Biochemist: The target is 8-oxo-dGTP diphosphatase from Pseudomonadota, with this sequence: MPIINACLGIIYNKLENSVLLACRPEGKPFAGYWEFPGGKLERDESAFAALIRELNEELDIIVAIPNLSYLDQIEYQYPHALVTLDIILVTAWQNEPQPLEGQKLFWYQLDKDIELEPLLPTTAKIFELLANYL

The starting minibinder is: DKYAELAKKQLDKVIERLKENRKKIIKNIKKIKGIAFLKNVGGIIIIATITKAEKKGKIFYVTVVVTVKGKKFTYTVELNEKMELIKEVLQ

Here is the predicted structure of the unmutated complex.
């Protein structure tokens, strides 16, 4: 069973008490599902380096290492792979996030009555733990 | 229990959405496994996740786990071919 190592960024706007979510675009697996931005680690790539690269590629934002905090690692068993996810808090960045890969972006405000579906199973797990992370 | 009430309301929303999408679901019942539903009520995060879905005869058996403030409520529901609720069991 292959193991896929990936990272996710909880991009947190403290002033608005919101986190950035992305809806997977048409043509990708799980199109239409909401997730935290991130991606697979490349060979010999640290989770921080991977997240910085992925956030630049996907969102046009620039994140410096002092603005990253390692929070947790979770696992999720998909039918064809075990996915491990490094969960990283992002507290500051340069540029306004832009949907460079055809995704839809949404700032989910944590203190407003907002419904959102469908979520990836991993997104759901992160929300279950979110109070512990923030 | 306040959290049990919130969990039940979220389950009801999941069932409603299964009914709204019944044509797709009936064709491919196993694809709904893993779908999760997020709701925020007064700052309380409520997550419902479909953890199991199968058809036995003319009945669809769907397991939904609802998490409210770290408490988990596991429901098994039985739905007919119109995705109408036949039976609901909280474990």

Structural biologist: All the structures and outcomes here are computed predictions rather than measurements, so real binding may differ.

Biochemist: The first design makes F37R, K39R and N40D in the binder. What do the original residues touch, and what happens?

Structural biologist: F37 rests on target E117, and K39 forms a salt bridge with target E115. N40 hydrogen-bonds to the target backbone at L110, K112 and I114. The design scores far below the start, which remains the baseline, and has no reliable binding pose. Aspartate lacks asparagine's side-chain hydrogen-bond donor, which may matter, but the substitutions cannot be separated.

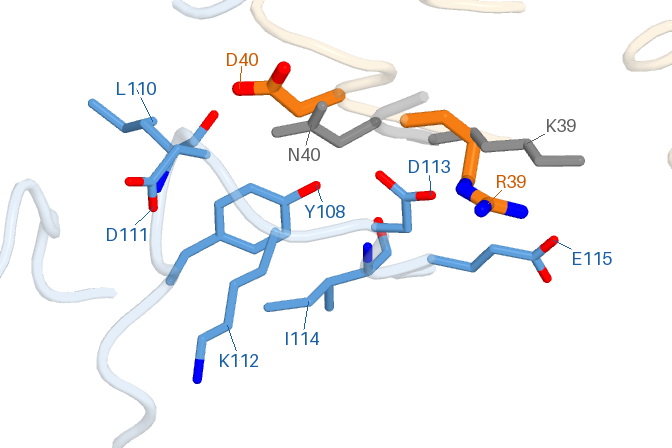
N40D and K39R laid onto the earlier pose near target Y108 and L110 to E115, with old side chains gray, new ones orange and target residues blue. Throughout, dashed lines are the polar contacts of just the one model drawn; the text follows the consensus of the predictions, so the two can differ.

Biochemist: What about G34I, N40Y and G43K?

Structural biologist: Besides N40 with its hydrogen bonds, this replaces G34, which grazes target L119 and P121, and G43, which grazes target L110. The combination is expected to hurt, and the binder is not placed with confidence. Glycine fits tight spaces and unusual backbone angles, so losing either could distort the first strand or the following loop.

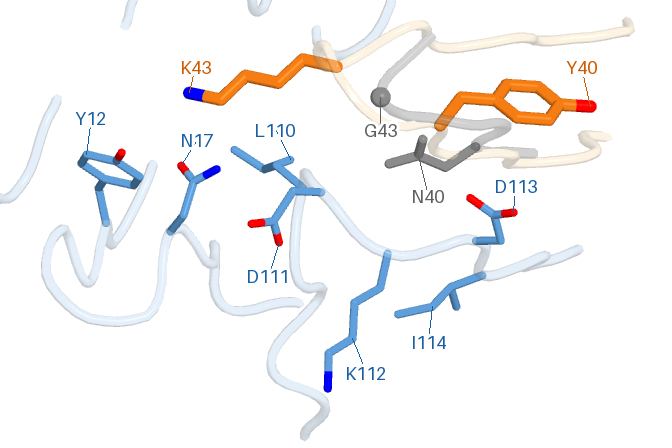
N40Y and G43K overlaid on the earlier pose, near target Y12, N17 and L110 to I114.

Biochemist: And N40R alone, at that same contact with the target backbone?

Structural biologist: It is predicted to be strongly deleterious, and no convincing complex emerges. A long, flexible, charged arginine probably cannot reproduce asparagine's close hydrogen bonds and offers little in exchange.

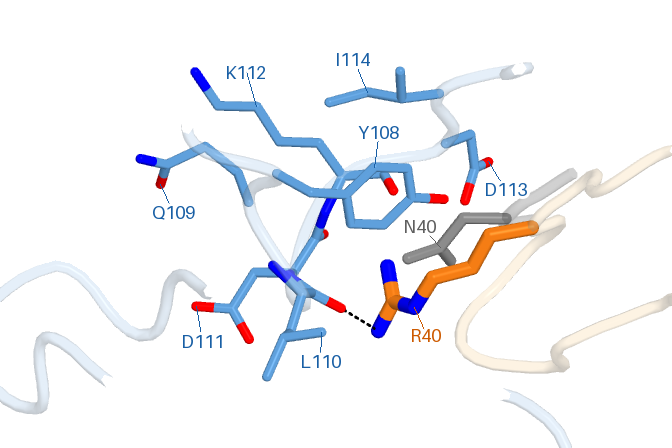
N40R beside target residues Y108 to I114.

Biochemist: How do K13R, I35M and K39R fare?

Structural biologist: K13 in the binder's first helix and K39 in its first strand both pair with target E115, while I35 lies against target Y33. This is a better predicted binder and becomes the baseline. Those contacts all persist, and R13 now also packs against target E115. Arginine's broad charged group may suit this acidic patch, though no single substitution can take the credit.

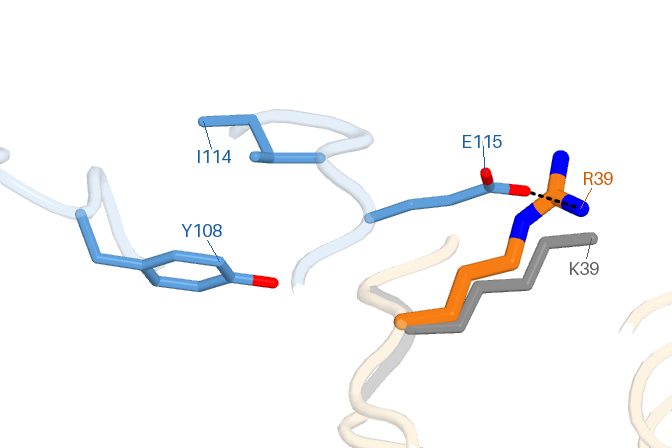
K39R with target Y108, I114 and E115.

Biochemist: From that baseline, what do R17E, K31R and V41F do?

Structural biologist: R17, on the helix, makes a salt bridge with target E117, whereas K31 and V41 only brush target Y33 and D113, respectively. The set is expected to hurt badly and leaves the pose uncertain. Turning attraction to target E117 into repulsion is a plausible cause.

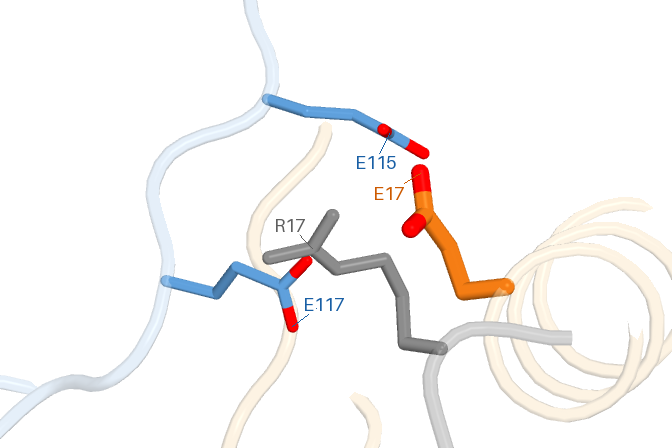
R17E near target E115 and E117.

Biochemist: Suppose the substitutions are M35I, F37L and N40L?

Structural biologist: M35 contacts target Y33 and F37 contacts target E117. N40 keeps its hydrogen bonds in this baseline and also leans on target Y108. The design is a much poorer predicted binder, without a dependable pose. Leucine's side chain cannot hydrogen-bond, and losing the ring at binder position 37 may add to the cost.

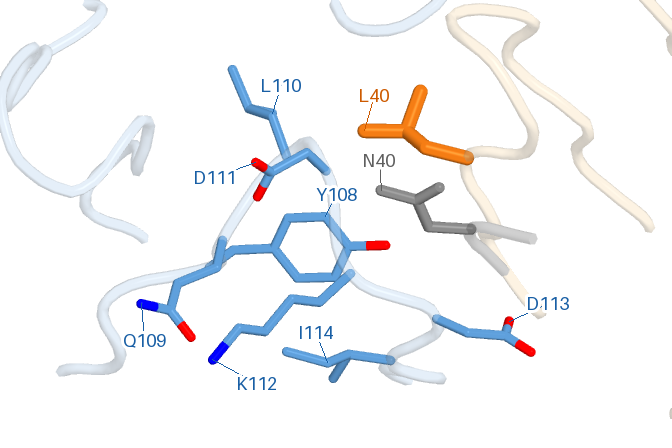
N40L alongside target Y108 to I114.

Biochemist: What comes of R17D, L38W and N40H?

Structural biologist: R17 pairs with target E117, and N40 holds the target loop. L38 nestles among target Y108, L116, L119 and F127, with a backbone hydrogen bond to L116. The result scores far below the baseline, and its contacts cannot be read reliably. Tryptophan may overfill that hydrophobic pocket, while aspartate could repel target E117.

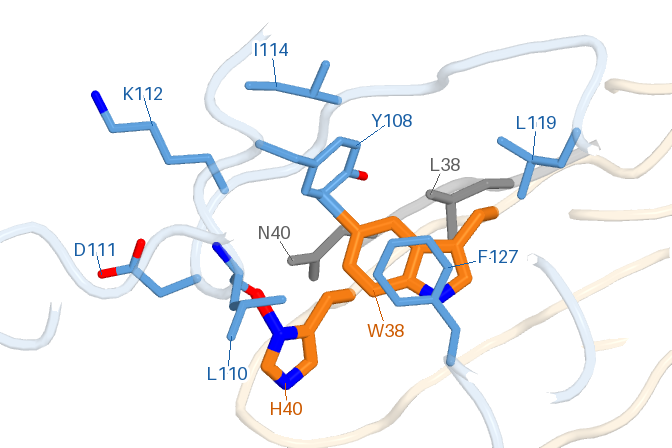
L38W and N40H among target residues including Y108, I114, L119 and F127.

Biochemist: How about R17Q, M35V and I47V?

Structural biologist: R17 and M35 meet target E117 and Y33, and I47, in the binder's second strand, sits against target F127 and E128. Together the substitutions are predicted to be highly deleterious. No clear pose results, but I suspect that losing a positive charge while shortening hydrophobic side chains removes too much support.

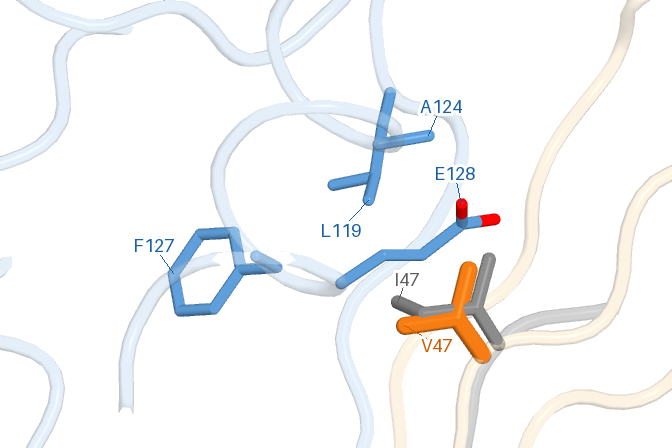
I47V with target L119, A124, F127 and E128.

Biochemist: And A36V, L38I and I47V?

Structural biologist: A36 packs against target L119 and pairs with its backbone, L38 fills the pocket, and I47 meets the target helix. This design also scores far below the baseline, with no settled placement. Valine at 36 and isoleucine at 38 branch next to the backbone, which may fit poorly where the chains run so close.

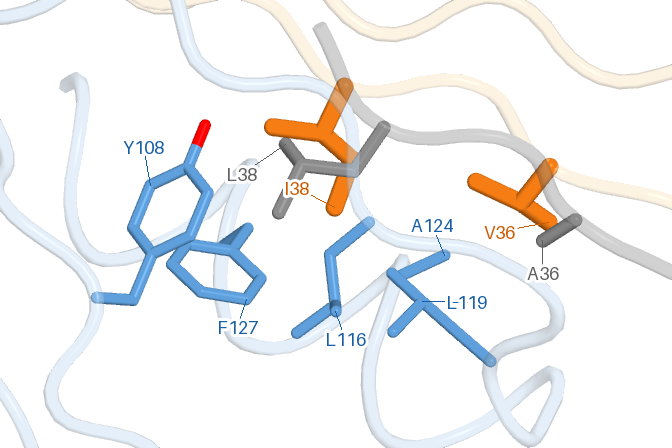
L38I and A36V near target Y108, L116, L119, A124 and F127.

Biochemist: What happens with N40Y, I45L and K71Q?

Structural biologist: N40 bonds to the target loop, I45 in the second strand touches target F127, and K71 in the fourth has no consistent target contact. The set is expected to help and becomes the baseline. Y40 trades the hydrogen bonds for packing against target Y108, L110 and D111. L45 reaches target E128 as well as F127, and Q71 still has no steady partner.

Elsewhere, binder M35 gains target P118, and R39 gains a salt bridge with target D113. Binder G42 loses its hydrogen bond to D113, while I47 and T67 lose packing against target F127 and E128, respectively. The tyrosine ring may repay the lost bonds with surface contact. Since N40Y also appears in the poorer design that replaces the glycines, its companions seem to matter.

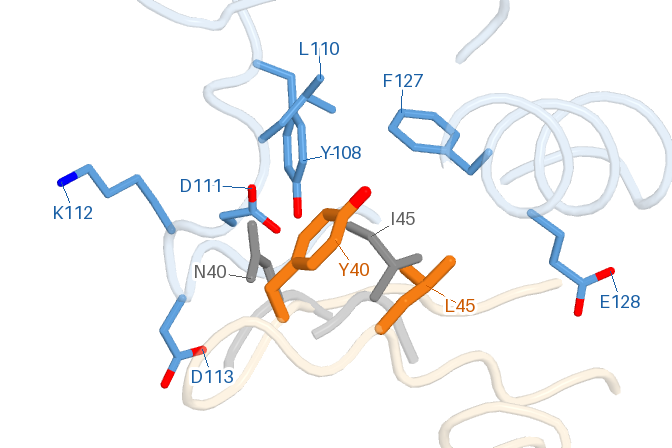
N40Y and I45L with target Y108, L110 to D113, F127 and E128.

Biochemist: Building on that, what about R13K, L38H and R39K?

Structural biologist: R13 pairs with target E115, R39 pairs with target D113 and E115, and L38 occupies the pocket. This is a far poorer predicted binder, lacking a trustworthy pose. Burying polar histidine among hydrophobic residues is probably costly, and the lysines may contribute.

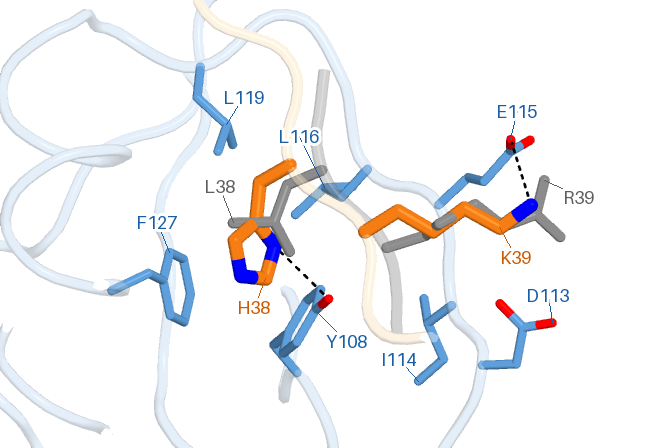
L38H and R39K near target Y108, D113 to L116, L119 and F127.

Biochemist: What does L45W do by itself?

Structural biologist: L45 lies against target F127 and E128. Replacing it is expected to hurt greatly, and the binder no longer docks convincingly. Tryptophan is probably too bulky for the space beside the target helix.

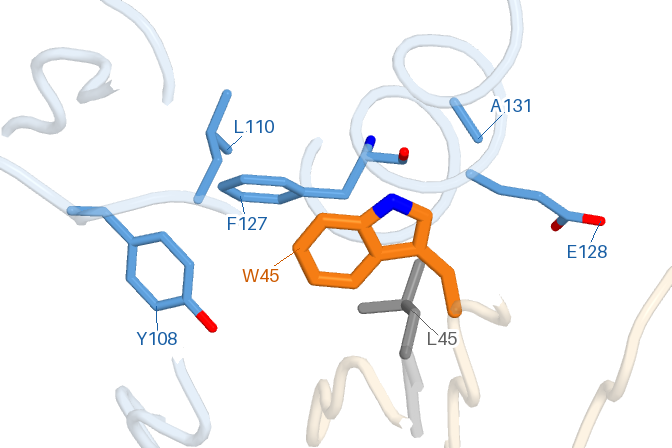
L45W with target Y108, L110, F127, E128 and A131.

Biochemist: And R17Y by itself?

Structural biologist: R17 packs against target E117 and forms a salt bridge with it. The substitution is predicted to be beneficial and joins the baseline. Y17 lies against target E117 and P118, while binder R13 picks up a salt bridge to E117. The ring seems to add packing while its neighbor takes over the charge pairing, so position 17 need not be positive.

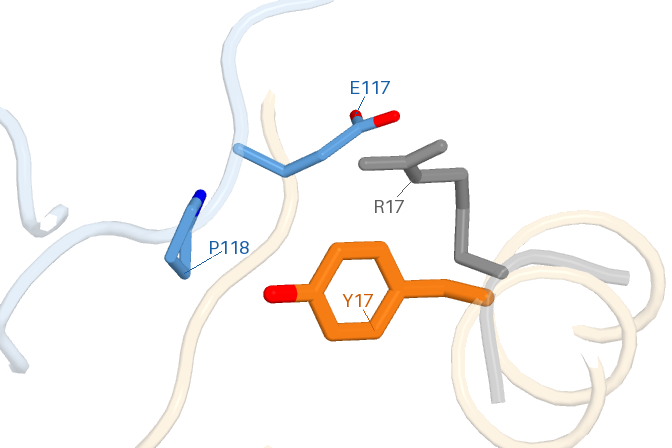
R17Y beside target E117 and P118.

Biochemist: How does a design with R13K, Y17R and L45M compare?

Structural biologist: R13 spans target E115 and E117, Y17 covers target E117 and P118, and L45 meets target F127 and E128. The design scores far below the baseline. K13 keeps only target E115, R17 pairs with target E117 but loses P118, and M45 keeps only target F127. These losses may add up, though they do not fully explain so large a drop.

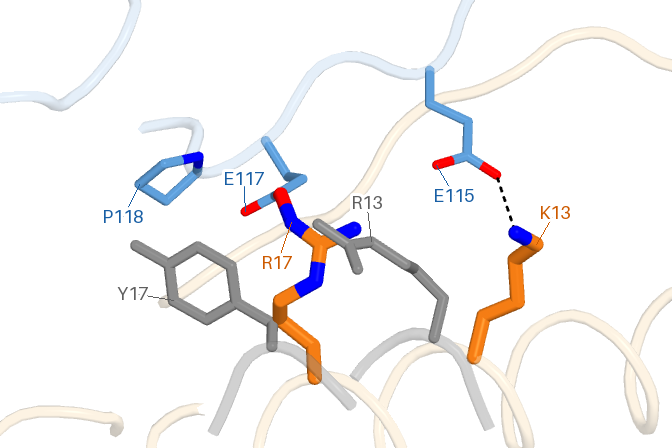
R13K and Y17R with target E115, E117 and P118.

Biochemist: What about R13E, where the arginine pairs with both of those target glutamates?

Structural biologist: That is predicted to be deleterious. The salt bridges disappear, and E13 sits close to the like charge of target E115. As the only substitution, it suggests that charge complementarity matters here.

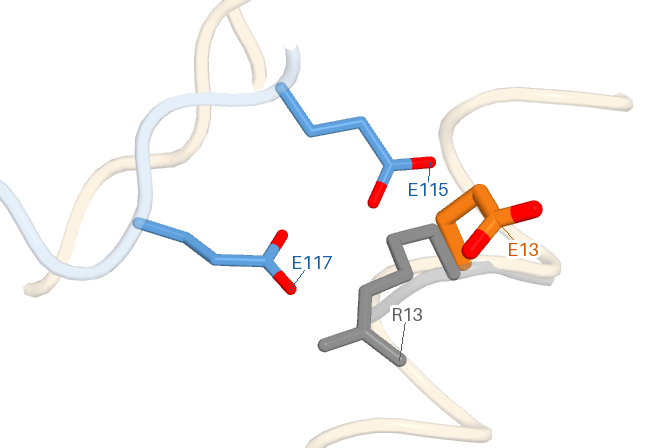
R13E near target E115 and E117.

Biochemist: And R13L with V41H and T67K?

Structural biologist: R13 has those salt bridges, while V41 and the third strand's T67 only skim target D113 and E128, respectively. This is a poorer predicted binder. L13 retains just packing against target E115, although H41 gains a hydrogen bond to target D113 and K67 a salt bridge to target E128. The new contacts apparently cannot make up for the arginine.

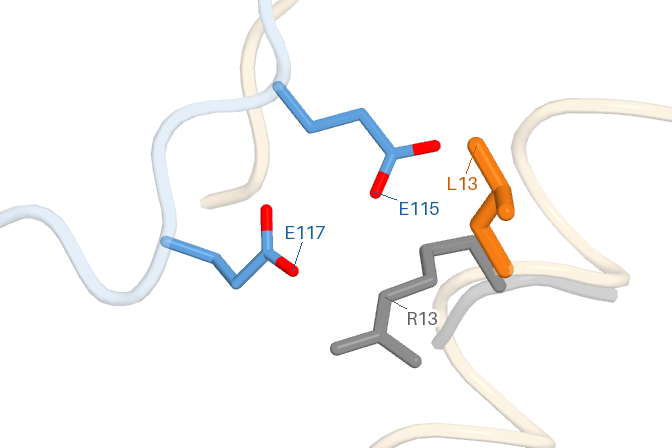
R13L beside target E115 and E117.

Biochemist: What follows from A36T, F37L and L38I?

Structural biologist: A36 pairs with target L119, F37 rests on target E117, and L38 fills the pocket while bonding to target L116. The combination is expected to hurt considerably. T36 and L37 keep the old contacts, and T36 adds target P121. I38 touches target L119, A124 and F127 but loses Y108 and L116, including the backbone bond. Binder R13 and Y40 also lose packing against target E115 and L110. Isoleucine's shape may unseat the strand, though its effect is not isolated.

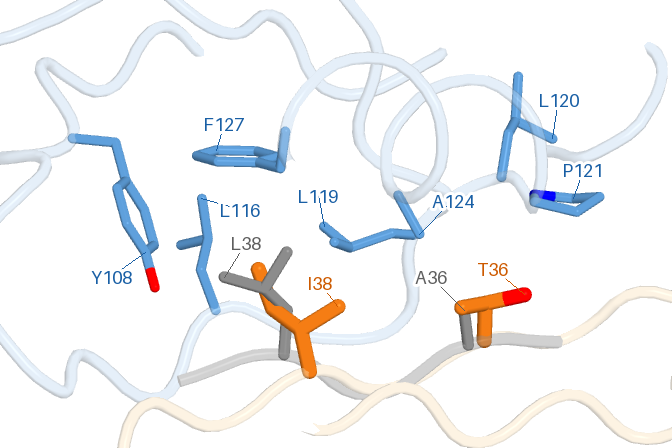
L38I and A36T with target Y108, L116, L119 to P121, A124 and F127.

Biochemist: Which design is best overall?

Structural biologist: The one carrying K13R, R17Y, I35M, K39R, N40Y, I45L and K71Q. It is a far better predicted binder than the start, with a confidently modelled interface. Its sequence is: DKYAELAKKQLDRVIEYLKENRKKIIKNIKKIKGMAFLRYVGGILIIATITKAEKKGKIFYVTVVVTVKGQKFTYTVELNEKMELIKEVLQ

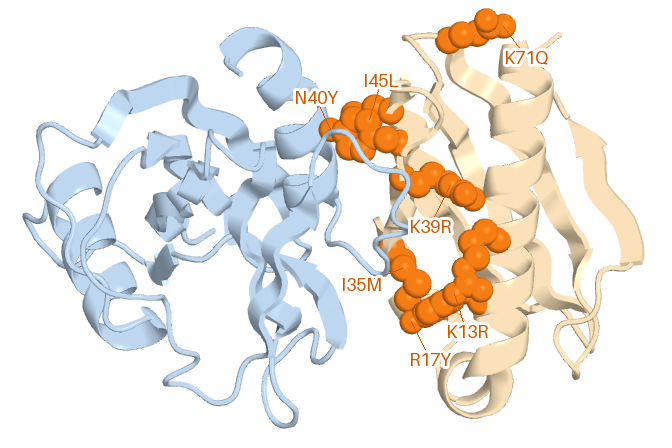
The final complex, with the target pale blue, the binder pale orange and side chains that differ from the start as orange spheres.

Biochemist: So what does this target want from a binder?

Structural biologist: The predictions favor a strand running along the target loop, with binder A36 and L38 hydrogen-bonded to the backbone of target L119 and L116. They favor a small residue at 36 and leucine at 38, in the pocket lined by target Y108, L116, L119 and F127. Every design replacing either scores far below its baseline, though always with other substitutions present.

Around that center, the favored binder has aromatic rings: Y17 against target E117 and P118, F37 against target E117, and Y40 against target Y108 and L110. Medium-sized hydrophobic residues complete the packing, with M35 on target Y33 and P118, and L45 and I47 on the target helix. Arginines at binder positions 13 and 39 complement the target's acidic D113, E115 and E117.

The clearest things to avoid in the binder are glutamate at 13, arginine at 40 and tryptophan at 45, each predicted to hurt on its own. Less directly, the predictions argue against acidic residues at 17, losing the positive charge at 13, and bulky, polar or beta-branched replacements at 38.